# Designing a nanobody against SpaK

The target is the type III secretion system chaperone SpaK from Burkholderiaceae.

Target sequence: MNVDVVTLVKESLDKMGCGSAIAGELDVHSPICIDFNAMPSMYVEAEGDKVTLWATLDYAGNAQLSRAASDLLEFMLPRGSEIFVCRRPLLSLVDDSLVLHARVEDDFLADADTFMKALEAFYEDLCGVFEILER

Starting nanobody sequence: EVQLVESGGGLVQPGGSLRLSCAASGFSLSDYFNSWVRQAPGKGLEWIGRISIFGLTYYNPSLKSLVTISRDNSKNTLYLQMNSLRAEDTATYYCATSRTGTDDPGALDYWGQGTTVTVSS

Modelled complex:
Amino acid sequence: MNVDVVTLVKESLDKMGCGSAIAGELDVHSPICIDFNAMPSMYVEAEGDKVTLWATLDYAGNAQLSRAASDLLEFMLPRGSEIFVCRRPLLSLVDDSLVLHARVEDDFLADADTFMKALEAFYEDLCGVFEILER
Amino acid sequence: EVQLVESGGGLVQPGGSLRLSCAASGFSLSDYFNSWVRQAPGKGLEWIGRISIFGLTYYNPSLKSLVTISRDNSKNTLYLQMNSLRAEDTATYYCATSRTGTDDPGALDYWGQGTTVTVSS
């Protein structure tokens, strides 16, 4: 079953009063971009019935990661929820960028009310990781 | 200049209700997580709850039935509605902001000066 991610995102952000945060035109064939004033943009991407949230963080090299590693681990270990497959987002190094990404569990794709929780949970994790990496 | 200013405190009788306000200037509340925290005389800080940039609210489970947090983005003002007040709710109430979601007052970044609520006959 395919997820209508455009409708889901639009209805979620409209309920929150954040409808203008969507950057560019909505297209089912491209990730949806949600812009923030103080954080990296969040992307919402659907592939069939799977929805992934992701954001790109600046990567300044291994020295940055070594400096941040303990704080990142301490931040992530107690966190977890039923919202994401495998309970929490993953941080990956892709083409010289750090990418925070998570697949949303099907139960949180059912309607705008549940999807709002997924957007919020990812944003909170993004803020934590972003702040730690800037230290 | 960045400021958070709480208001609405004062003397209230047990069983009463009170609405606290926190007006922000120099920045937009909707760019951050906004929390309410209180400190009873001689006690530590107690996190009451928060509202996210998306408008979702989270509460200390022990206080959830007594309080409601809201935000009016057009007025750049955070609110705390308190109902069925008791003597143990006597405290100084603070608003604070953070970049991350947290229920730990020690992790909050910027604080207001506080407003005092006294619940007494």

All structures and binding effects here are computed predictions, not measurements.

## 1. F33Y, Y58K and A107R

The predicted consequence of F33Y, Y58K and A107R for complex formation is a gain over the starting design. In CDR2, Tyr58 lies against target Glu120, whereas Lys58 forms a salt bridge with target Glu124. In CDR1, Tyr33 keeps the packing of Phe33 against target Tyr123 but not Glu124. CDR3 position 107 has no steady contact before or after.

A positive charge plausibly suits this acidic helix, but no single change can take the credit. This candidate becomes the baseline.

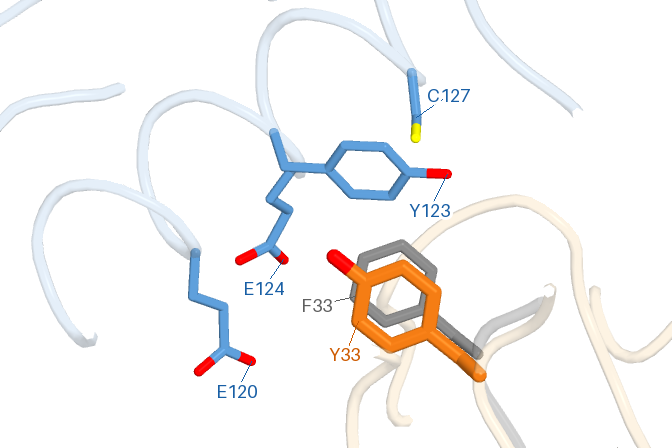
F33Y near target Glu120, Tyr123, Glu124 and Cys127, with the old side chain gray, the new one orange and target residues blue. Dashes in these pictures mark polar contacts in a single prediction; only those that persist from model to model count as bonds in the text.

## 2. Y33H and I53V

With Y33H and I53V, predicted binding moves sharply downward. In the baseline, binder Tyr33 and Ile53 both touch target Tyr123, and Ile53 also meets target Phe36. The candidate cannot be placed reliably, so its contacts are unknown. Both replacements are smaller and may cover these aromatic rings less well. Neither is kept.

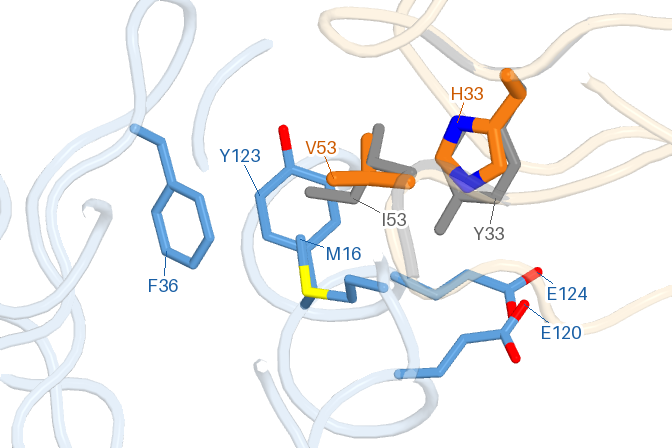
Y33H and I53V laid onto the baseline pose, near target Phe36, Tyr123 and Glu124.

## 3. I53W and G101Y

All told, the I53W and G101Y variant is expected to bind far more weakly. Binder Ile53 sits against target Phe36 and Tyr123, while Gly101 in CDR3 only grazes target Glu124. No dependable complex emerges with the larger rings. Crowding at either site could be responsible, and the baseline stands.

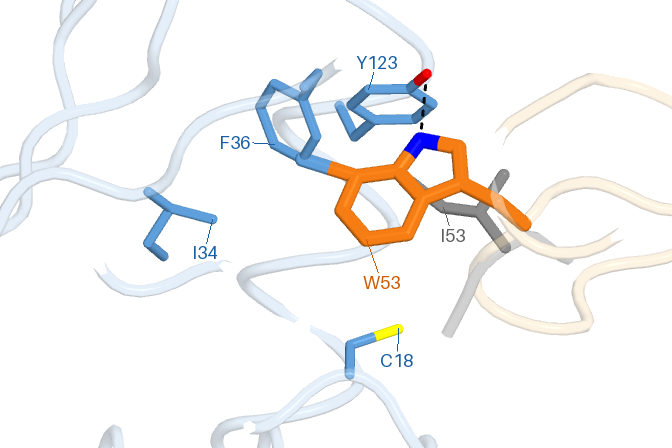
I53W with target Cys18, Ile34, Phe36 and Tyr123.

## 4. L56F

For complex formation, L56F brings a predicted gain. Leu56 in CDR2 contacts target Met116 and Glu120, and Phe56 extends that packing to target Lys117. Elsewhere, binder Tyr32 picks up target Ala38. The broad ring probably covers more of the nonpolar portions of the long side chains on this helix. Phe56 joins the baseline.

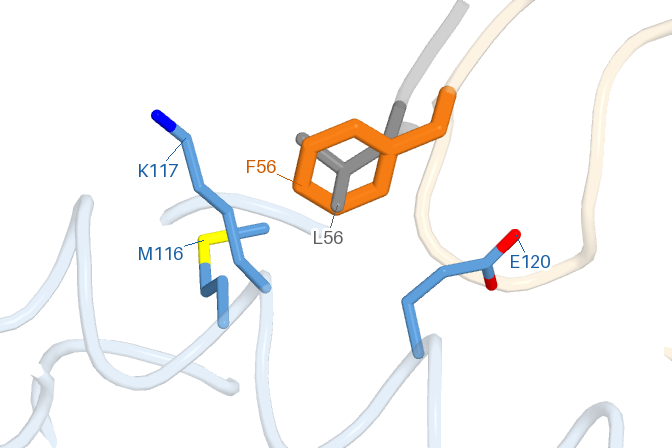
L56F with target Met116, Lys117 and Glu120.

## 5. F56Y and K58R

The direction of modelled binding after F56Y and K58R is downward. Binder Tyr56 touches the same target residues as Phe56, and Arg58 pairs with target Glu120 as well as Glu124. These contacts do not explain the loss, though they show that an added salt bridge is no guarantee of improvement. Both changes are dropped.

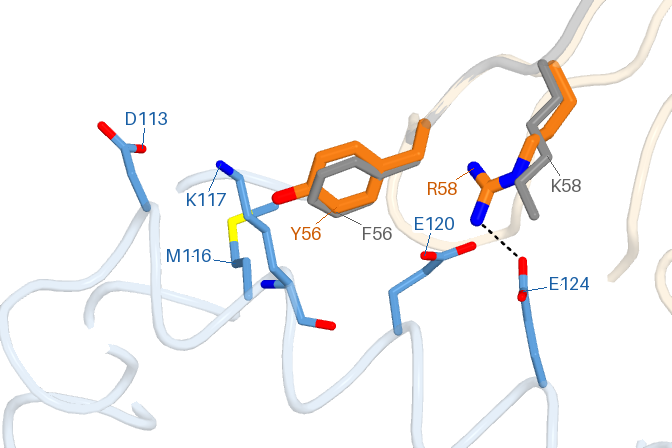
F56Y and K58R with target Met116, Lys117, Glu120 and Glu124.

## 6. F56L and K58Y

Overall, the F56L and K58Y variant is predicted to bind much more weakly. Binder Leu56 gives up target Lys117, and Tyr58 trades the salt bridge to target Glu124 for packing and a hydrogen bond with Glu120. Binder Tyr33 now packs against and hydrogen-bonds to Glu124, while binder Arg50 loses its salt bridge there. Binder Tyr32 also leaves target Ala38, and binder Arg99 parts from target Glu134.

Undoing L56F probably accounts for some of the loss, and having tyrosines at both 33 and 58 may disturb the arrangement around Glu124. The baseline is unchanged.

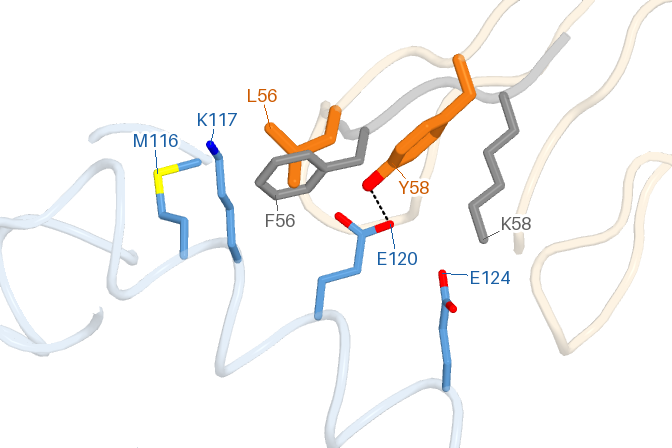
F56L and K58Y with target Met116, Lys117, Glu120 and Glu124.

## 7. K58R and R99F

The computed effect of K58R and R99F on complex formation is a loss. Binder Arg58 preserves the salt bridge to target Glu124. In CDR3, Arg99 rests on target Met39 and pairs with Glu134, whereas Phe99 contacts target Ala38 and has no charge to offer.

The missing salt bridge is a plausible cause, but Arg58 also appears in candidate 5 and may contribute. Neither change carries forward.

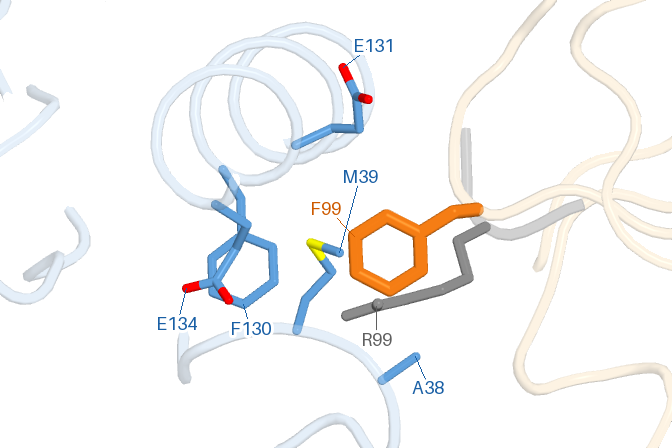
R99F with target Ala38, Met39, Phe130 and Glu134.

## 8. I53F and F56W

After I53F and F56W, expected binding falls steeply. In the baseline, binder Ile53 meets target Phe36 and Tyr123, and binder Phe56 lies along target Met116, Lys117 and Glu120. Enlarging both leaves the binding position uncertain. CDR2 may lack room for the extra bulk at one or both sites, and the candidate is set aside.

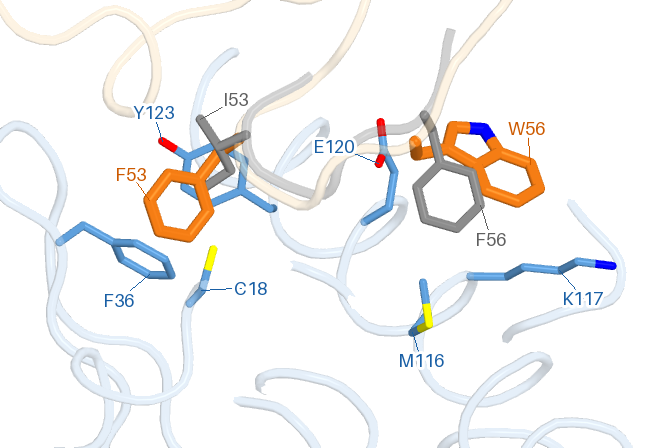
I53F and F56W with target Phe36, Met116, Lys117, Glu120 and Tyr123.

## 9. S52H

On balance, the S52H variant binds far more weakly in the prediction. Ser52 in CDR2 hydrogen-bonds to target Glu120, and with histidine there is no trustworthy structure to inspect. The ring is probably too large to reproduce a bond made by a short hydroxyl side chain. Ser52 stays.

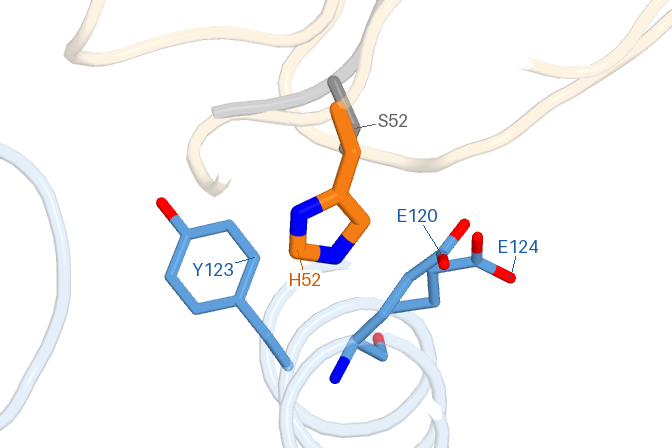
S52H with target Glu120, Tyr123 and Glu124.

## 10. F54R

For F54R, the modelled consequence is a large loss in complex formation. Phe54 in CDR2 nestles among target Met16, Phe36, Leu119, Glu120 and Tyr123. The arginine variant finds no reliable placement. Although a glutamate is nearby, the site is mostly hydrophobic, so replacing the ring with a charge is likely costly. The baseline keeps Phe54.

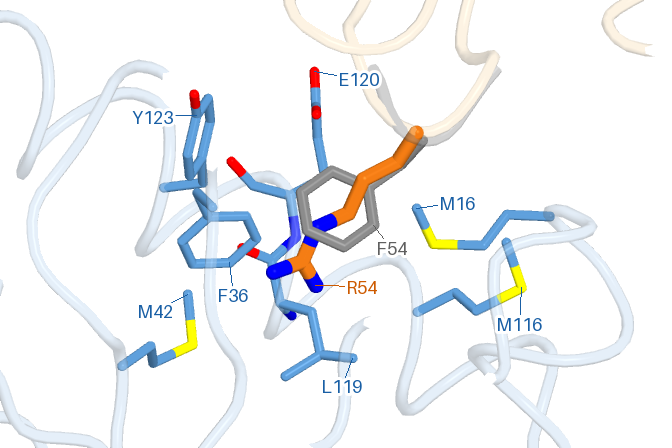
F54R laid onto the baseline pose, among target Met16, Phe36, Leu119, Glu120 and Tyr123.

## 11. K58G

With K58G, predicted binding stays about level. Binder Lys58 pairs with target Glu124, while Gly58 makes no lasting contact. The salt bridge therefore seems to add little net benefit, perhaps because both charges must shed water to form it. This also cautions against crediting it for the gain in candidate 1. Lys58 remains in the baseline.

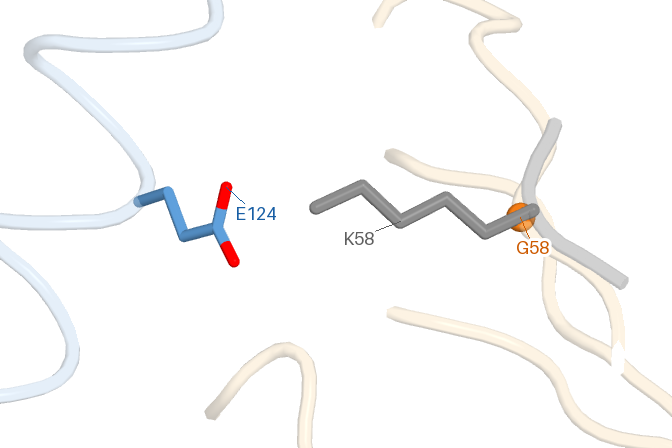
K58G with target Glu124.

## 12. Y33S and K58Y

All told, the Y33S and K58Y variant is predicted to bind more strongly. Binder Ser33 loses the contact Tyr33 makes with target Tyr123. Binder Tyr58 replaces the salt bridge to target Glu124 with packing and a hydrogen bond to Glu120, and binder Arg99 gains contact with target Ala38.

Tyr58 makes the same contacts in candidate 6, alongside Tyr33 and Leu56, with the opposite outcome. Its value may depend on those neighbours, or the other change in each pair may drive the result. Ser33 and Tyr58 both enter the baseline.

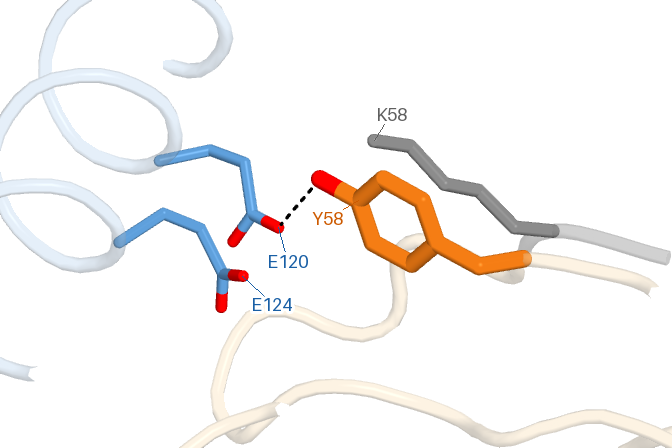
K58Y with target Glu120 and Glu124.

## 13. Y58N and R99L

Together, Y58N and R99L produce a large predicted loss in complex formation. In the baseline, binder Tyr58 engages target Glu120, while binder Arg99 touches target Ala38 and pairs with Glu134. The candidate's arrangement is too uncertain to read. Asparagine lacks the ring and leucine lacks the charge, and either could matter. Both changes are discarded.

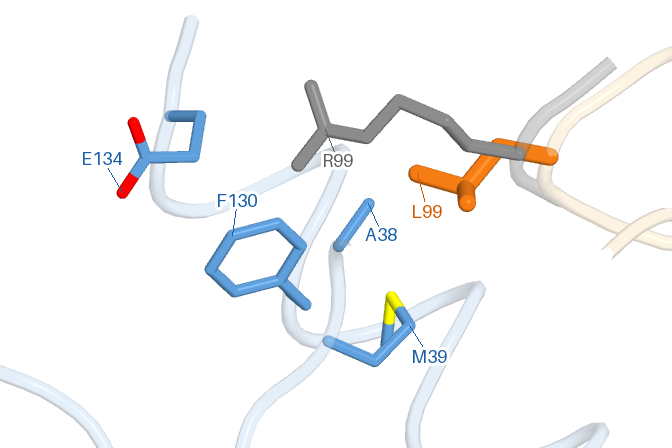
R99L with target Ala38, Met39, Phe130 and Glu134.

## 14. S52T

S52T sends computed binding downward. Binder Thr52 retains the hydrogen bond to target Glu120 and also packs against it, while binder Tyr58 loses its own packing there. The added methyl group may compete with the tyrosine for space. As with histidine, the result suggests little room at this position, and Ser52 is retained.

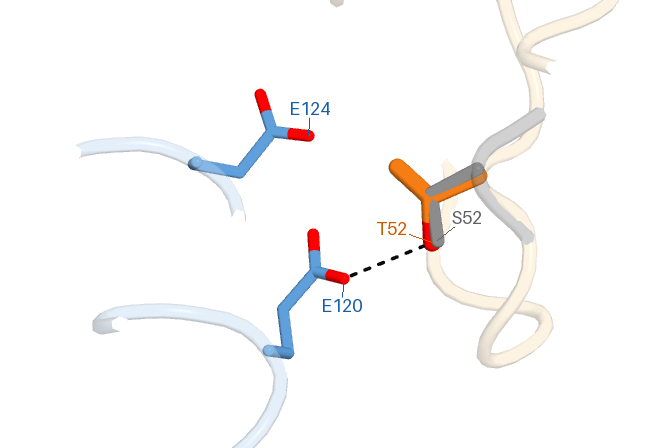
S52T with target Glu120 and Glu124.

## 15. T100S and D103T

Taken as a whole, the T100S and D103T variant is expected to bind more strongly. In CDR3, Thr100 contacts target Cys127 and Glu131, with a hydrogen bond to the latter, while Ser100 keeps only Cys127. Binder position 103 has no steady contact in either form. These contacts do not account for the gain, and the two changes cannot be separated. Both are kept.

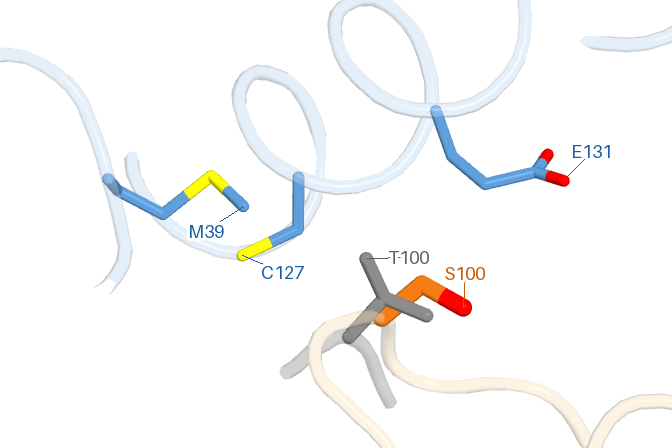
T100S with target Met39, Cys127 and Glu131.

## Final design

Candidate 15 is the best overall, with a confidently modelled interface and far better predicted binding than the start. It carries F33S, L56F, T100S, D103T and A107R, with position 58 back at its original tyrosine.

Final sequence: EVQLVESGGGLVQPGGSLRLSCAASGFSLSDYSNSWVRQAPGKGLEWIGRISIFGFTYYNPSLKSLVTISRDNSKNTLYLQMNSLRAEDTATYYCATSRSGTTDPGRLDYWGQGTTVTVSS

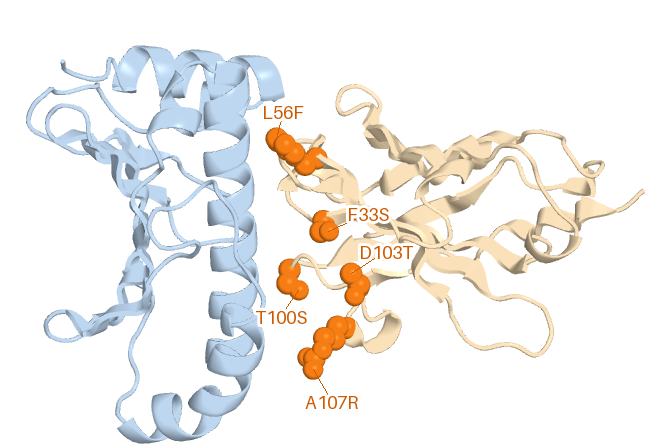
The whole final complex, with the target pale blue, the binder pale orange and side chains that differ from the start as orange spheres.

## What SpaK wants from a binder

The predictions favor a closely fitted hydrophobic centre in CDR2. Binder Phe54 occupies the patch around target Met16, Phe36, Leu119 and Tyr123, with Ile53 beside it. At binder position 56, phenylalanine is preferred to leucine over target Met116, Lys117 and Glu120, the only gain traced to a single change.

Around this centre, the favored design makes polar contacts. Binder Ser52 and Tyr58 hydrogen-bond to target Glu120, and binder Asp31 to target Asn37. Binder Arg50, Arg99 and Arg107 pair with target Glu124, Glu134 and Glu131, respectively, although Arg107 also lies near the like charge of target Arg135. Serines at binder positions 33 and 100 accompany gains, but neither is tested alone.

The predictions argue against enlarging binder Ser52 or replacing Phe54 with arginine. With less certainty, because the changes come in pairs, they also disfavor resizing Ile53, placing tyrosine or tryptophan at 56, placing arginine at 58 and removing the charge at 99.